Interviewer: The starting design is a 93-residue helical minibinder with this sequence: SEEELFEALYEIVEVAEKKTKNKNPIEFLLKLIELLREAYRTGNWDKLESYARIFGLDPELVKELIEAFKNVGDPEKALKAFKKFIKKILGIQ

Its target is an SRPBCC domain-containing protein from Alphaproteobacteria: MSRDNDDGGLDSGSLSLIVRRVVDGTPDAAFQAWTEPEQIKSWWGPANVTCTDCAIDLRVGGYYRIANELPDGTVIWIVGEFVRIEPPHLLEYSWATGSEPVYPEGVEQRVVVRFVATGSRTEVIVEHSNNPSQEVLDDHRVGWLGCLDGLEAFLSAD

Co-folded model of the target and the binder:
């Protein structure tokens, strides 16, 4: 029961998800909500999770960190590096989680967010690829849908 | 020399790794060395400054570290700044 002759071959992007949500406002407004730390703190997080600390250096090669605080006070950090930034329509960055705000080696996960005008509103499309397992992918899908609920509420509050 | 300086930085991290049970800061430090060398070679400090600012603990210490490496004509200064930074990050002597 030896593996095939190619030890380095995993199917690229094989554990990917896509979620979508139409929200109020323009692509610029949605993009700002996604990239301004003070706005992220207002909407970020699936149910019962809040962002208690956020720092963003919004430029290609710049880094970010987001603190996710759970109800029991545990903090799970999301960290990453911006790969592509095309305001107001596209944002691409790496994604890793941990108990500390530290950027680990070998980050494989990737998030691409698109902001597509649809009439006077915006469709936000999140693709999260290179998940390490189906279980993690399923958790991320639930989490993103919760985050999009928060974003929708945030952008409706005028 | 430049090569001797950067090899010394990796050795410092290697020694510190043996003294700590938390490996997350070690990965941060290894990446920091990589970015320091890249910035030195290219003259572009933007990515290093971003990395240090977003993941650093003490803005003044980070600024001191970067300034020491921008003036590489005194490698002993750069080495001293790096050791000070590591002690802060890892909470060690």

How does the binder sit?

Designer: All the structures and outcomes here are computed, not measured. The binder's helix 3 lies across the target's strands. Its I54 nestles among target residues A55 to D57 and Y63 to R65, while F55 meets Y63, V79, P101 and Y103. Binder residues D46, K47 and R53 form salt bridges with the target's R59, E81 and D57, respectively. Helix 2 runs beside the target loop spanning S99 to E105.

Interviewer: Would the binder mutations K31N, K47V and F55V help or hurt?

Designer: Hurt, badly, in the prediction. No reliable pose emerges. Valine cannot keep K47's salt bridge to the target's E81 and is much smaller than F55's ring, while K31 only grazed the target. Either valine could be responsible, but they aren't tested separately. The starting design remains the incumbent, our best so far.

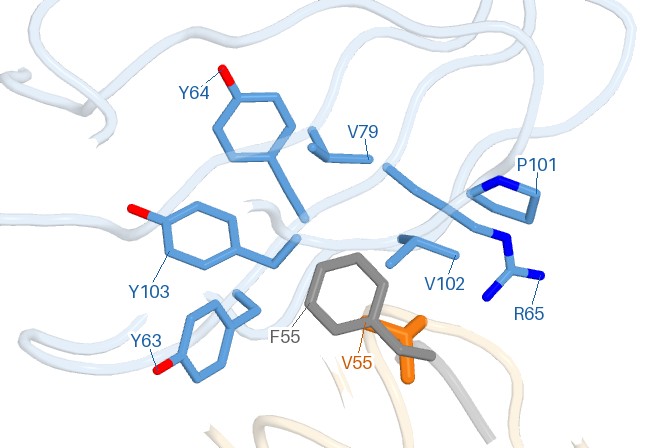
F55V, laid onto the earlier pose near target Y63, V79, P101 and Y103, with the old side chain gray, the new one orange and target residues blue. Throughout, dashed lines are the polar contacts of just the one model drawn; the text goes by what most predictions agree on, which may be fewer bonds.

Interviewer: Tag K31H, E34K and G56E together: better, worse or tie?

Designer: Better, as modelled. On helix 2, H31 hydrogen-bonds to the target's Y63 and E105 and rests against Y103. Binder E34 sat near the like-charged E105, and lysine turns that into a salt bridge. In the loop after helix 3, E56 pairs with the target's R65, where glycine offered nothing steady. Any of these could contribute, and all carry forward.

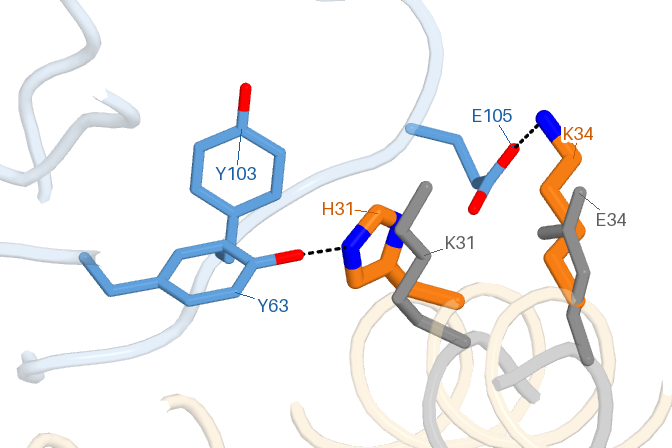
K31H and E34K with target Y63, Y103 and E105.

Interviewer: Is L30H with K47L a gain-of-affinity change?

Designer: No, predicted affinity falls sharply, and the binder finds no convincing placement. Its L30 lay against the target's E105, and K47 paired with E81. Leucine cannot supply that positive charge, though the histidine may also be at fault. The incumbent stays.

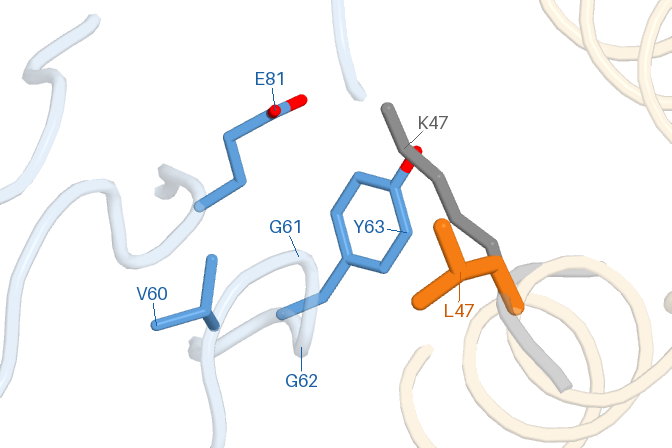
K47L with target G61, Y63 and E81.

Interviewer: N24Q and I54L: good idea or bad idea for binding?

Designer: Bad idea; expected binding drops steeply, with no dependable pose. The binder's N24 only brushed the target loop, whereas I54 fitted closely against the strands. Leucine is just as greasy but branches farther from the backbone, so I suspect a shape mismatch. Neither mutation is kept.

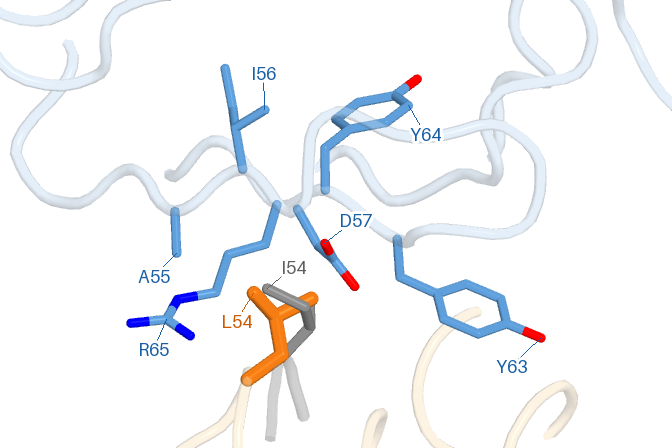
I54L with target A55 to D57 and Y63 to R65.

Interviewer: Do E27Q and Y51F strengthen or weaken the complex?

Designer: They strengthen it in the model. Binder Q27 still leans on the target's P104, and F51 on Y63. The binder's F28 gains contact with Y103, and H31 sits closer against E105. Removing a negative charge near this acidic loop plausibly helps, though dropping the tyrosine hydroxyl might too. This becomes the incumbent.

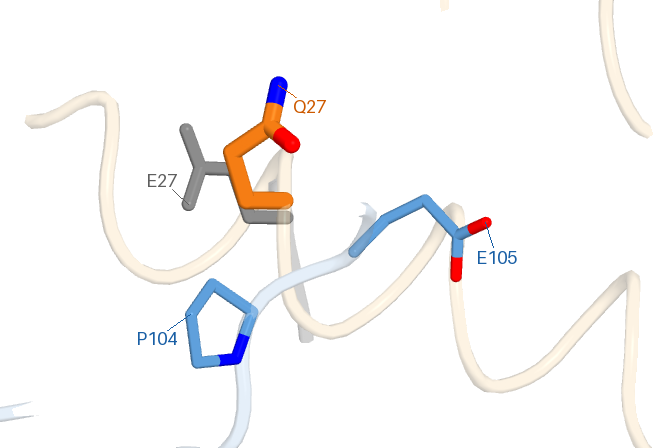
E27Q with target P104 and E105.

Interviewer: Say what H31K and E56G do to the interaction.

Designer: They are predicted to loosen it greatly. Both restore starting residues. Lysine still touches the target's Y103 but loses histidine's hydrogen bonds to Y63 and E105, and glycine gives up the R65 salt bridge. Binder Q27, F28 and K34 also lose contacts, suggesting that helix 2's interactions support one another. We keep H31 and E56.

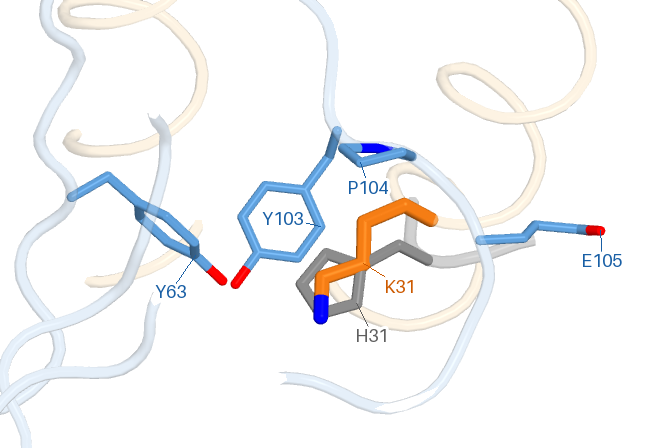
H31K with target Y63, Y103, P104 and E105.

Interviewer: Would K34L, L35M and F51M help or hurt?

Designer: Hurt considerably, by prediction, leaving no trustworthy pose. Leucine cannot reproduce binder K34's salt bridge to the target's E105. The methionines replace F51, which rested on the target's Y63, and L35, which skimmed it. The lost charge is one possible cause, and the incumbent stands.

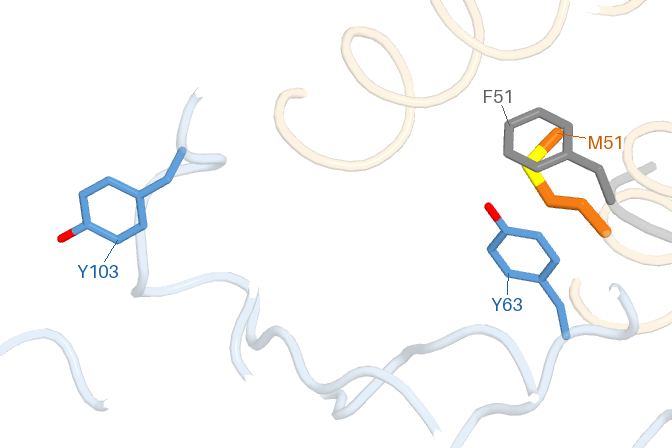
F51M with target Y63 and Y103.

Interviewer: Better, worse or tie for K47R?

Designer: Better, as computed, and this mutation earns the credit alone. Arginine keeps the salt bridge to the target's E81 and lies against G61 instead of Y63. Its broad, flat charged group may suit that surface. Elsewhere, binder N22 gains a hydrogen bond to the target's E100, while D46 loses one to R59. R47 carries forward.

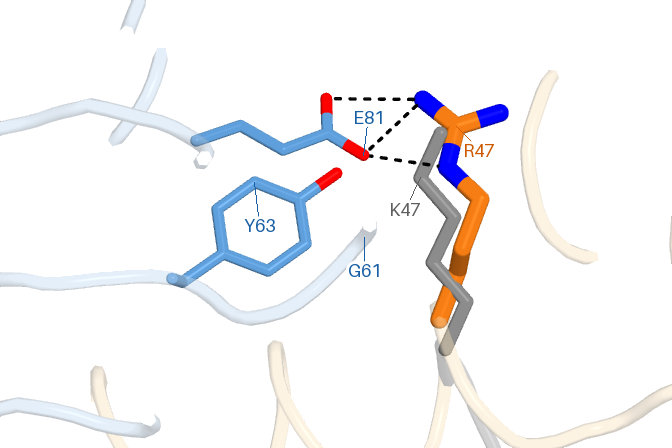
K47R with target G61, Y63 and E81.

Interviewer: Do P25K and F85I bring a gain in affinity?

Designer: Yes, predicted affinity improves. Near the start of helix 2, proline had no lasting target contact, and lysine now forms a salt bridge with the target's E100. Position 85, on helix 5, stays clear of the target either way. The bridge is the visible explanation, but an indirect effect of I85 is possible. Both join the incumbent.

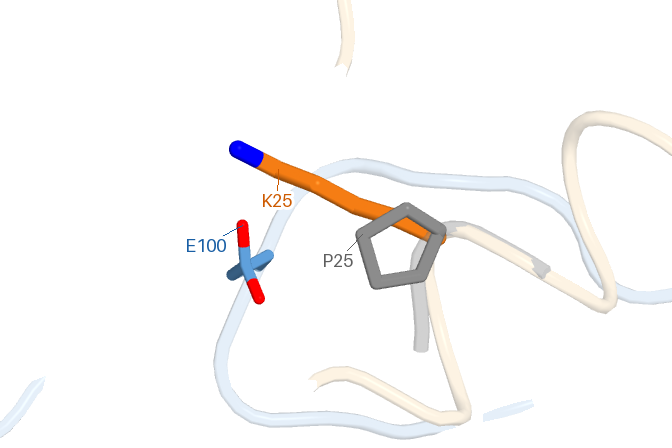
P25K with target E100.

Interviewer: Good idea or bad idea: N24V with I54K?

Designer: Bad idea; modelled binding drops heavily, and no credible pose remains. Binder N24 was again marginal. Lysine at 54 would bring a charge into isoleucine's snug site, beside the target's positive R65, which seems the likelier problem. The incumbent is unchanged.

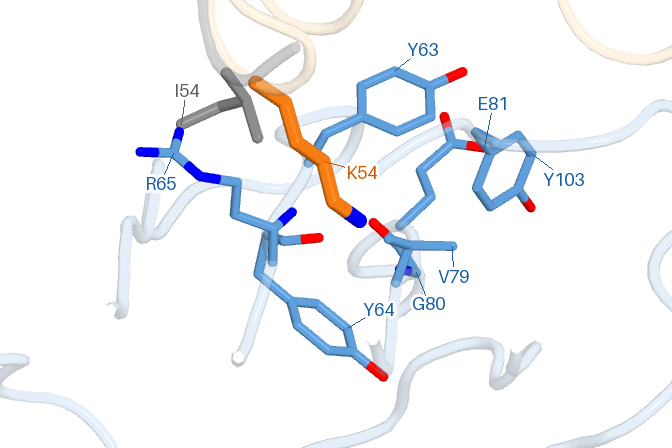
I54K, laid onto the earlier pose near target Y63, Y64 and R65.

Interviewer: Do Q27V, K34M and I54E strengthen or weaken the complex?

Designer: They weaken it severely in the prediction, again without a settled pose. Binder Q27 touched the target's P104, K34 paired with E105, and glutamate at 54 would put an acid near D57. Blame can't be divided, but neither charge at 54 has appeared in a favorable design. We keep none of these.

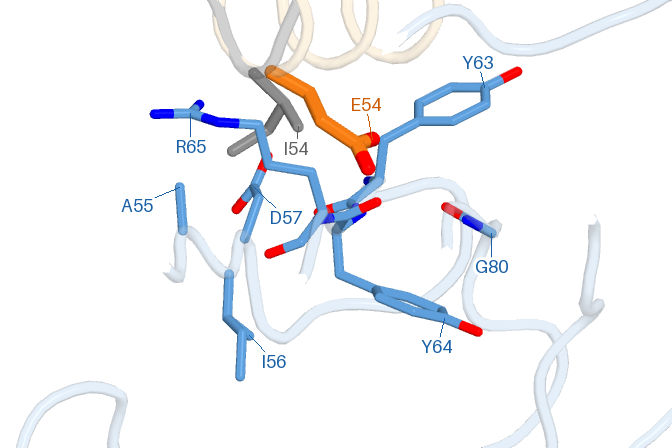
I54E, laid onto the earlier pose near target D57, Y63 and R65.

Interviewer: What do N24G and F55M do to the interaction?

Designer: They loosen it markedly in the model, and the binder shifts. G24 makes only glancing contact. M55 merely brushes the target's R65 and V79, where phenylalanine engaged Y63, V79, P101 and Y103. Binder F28 moves toward the target's W77 and V79, and the links to E100 and P104 disappear. The ring may hold the binder in register, although glycine could also unsettle helix 2. The incumbent stays.

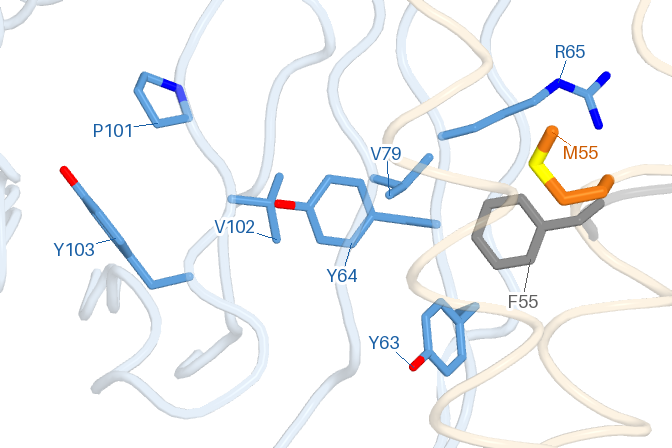
F55M with target Y63, R65, V79, P101 and Y103.

Interviewer: Would Q27K and F51S help or hurt?

Designer: Neither, really; predicted binding is about level. Binder K27 keeps glutamine's contact with the target's P104 and its backbone hydrogen bond to E105. Even the small S51 still touches Y63. K25 loses its bridge to the target's E100, while H31, D46 and F55 gain contacts. A ring at 51 looks dispensable in this combination, but the incumbent isn't displaced.

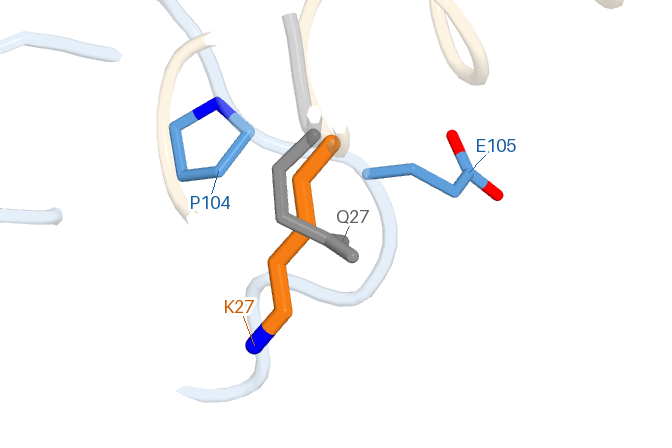
Q27K with target P104 and E105.

Interviewer: How would you tag D46E, S50N and E64K?

Designer: Worse, as computed. Binder E46 gains a salt bridge to the target's R59, and position 64 remains out of contact. N50 keeps serine's hydrogen bond to the target's D57 but loses the one to Y63's backbone, and the neighboring R53 sits less closely against D57. Asparagine may be too bulky here. The incumbent holds.

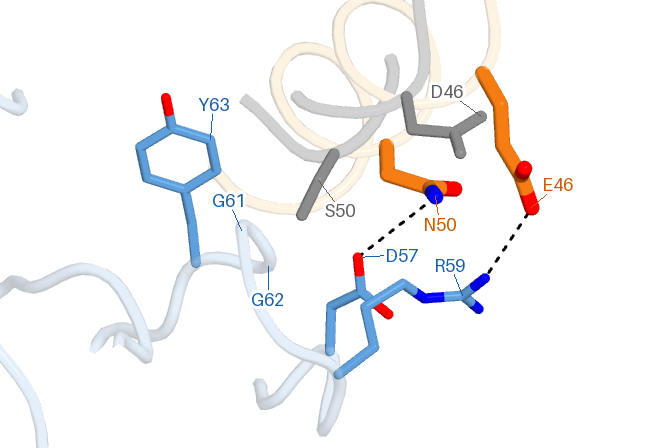
S50N and D46E with target D57, R59 and Y63.

Interviewer: Are K25I, K34M and F51Y a gain for affinity?

Designer: No, expected affinity is much lower, and the pose shifts. The binder loses its salt bridges to the target's E100 and E105. I25 settles against W77 instead, M34 grazes Y103, and Y51 stays on Y63. Losing the lysines plausibly releases the acidic loop, though the restored hydroxyl may contribute. None carries forward.

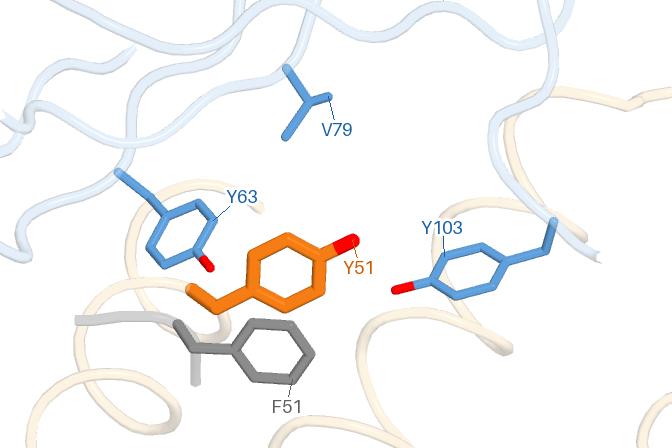
F51Y with target Y63, V79 and Y103.

Interviewer: And N22H, good idea or bad idea?

Designer: Neither, really. Predicted binding holds steady. This binder loop position loses its hydrogen bond to the target's E100, while N24 and L35 gain contacts with V102 and Y63. That bond seems expendable, and the incumbent retains N22.

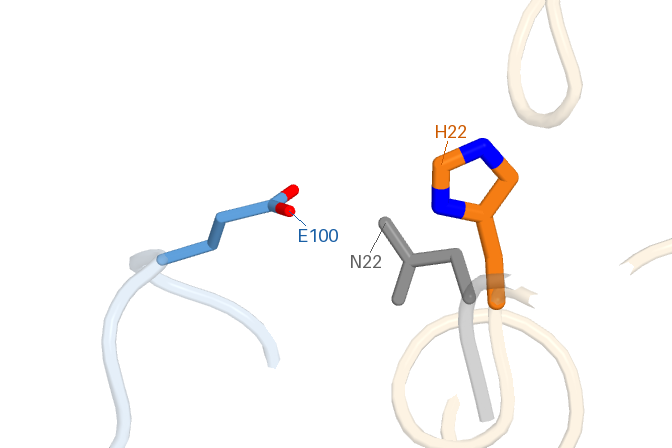
N22H with target E100.

Interviewer: Which design is best overall?

Designer: The one carrying P25K, E27Q, K31H, E34K, K47R, Y51F, G56E and F85I. It is predicted to bind far better than the start, with a confidently modelled interface.

Its sequence is: SEEELFEALYEIVEVAEKKTKNKNKIQFLLHLIKLLREAYRTGNWDRLESFARIFELDPELVKELIEAFKNVGDPEKALKAFKKIIKKILGIQ

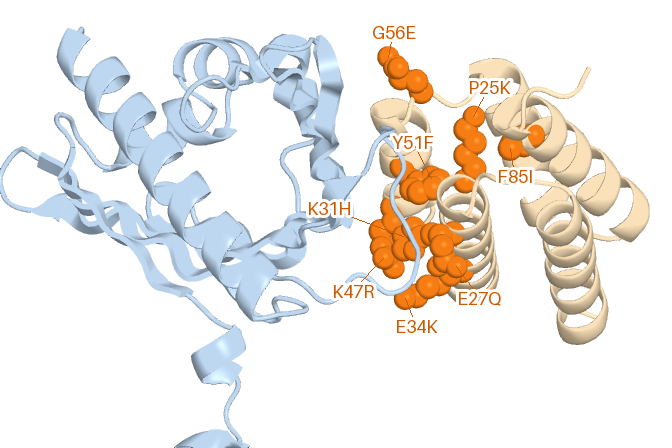
The final complex, with the target pale blue, the binder pale orange and side chains that differ from the start as orange spheres.

Interviewer: So what does this target want from a binder?

Designer: The predictions favor a hydrophobic center, with binder I54 against the target's strands and F55 among Y63, V79, P101 and Y103. Around it they favor complementary charges: binder R47 for target E81, R53 for D57, and E56 for R65. A small hydrogen-bonding serine suits position 50.

Along the target's acidic loop, they favor lysines at binder positions 25 and 34, glutamine or lysine at 27, F28 against V102 and Y103, and H31 linking Y63 to E105. Positions 22 and 51 show some latitude.

They argue against reshaping or charging I54, removing F55's ring, placing acids beside the loop, and swapping the positive residues at 34 and 47 for hydrophobic ones. Most of those changes come bundled with others, so each individual preference remains an inference.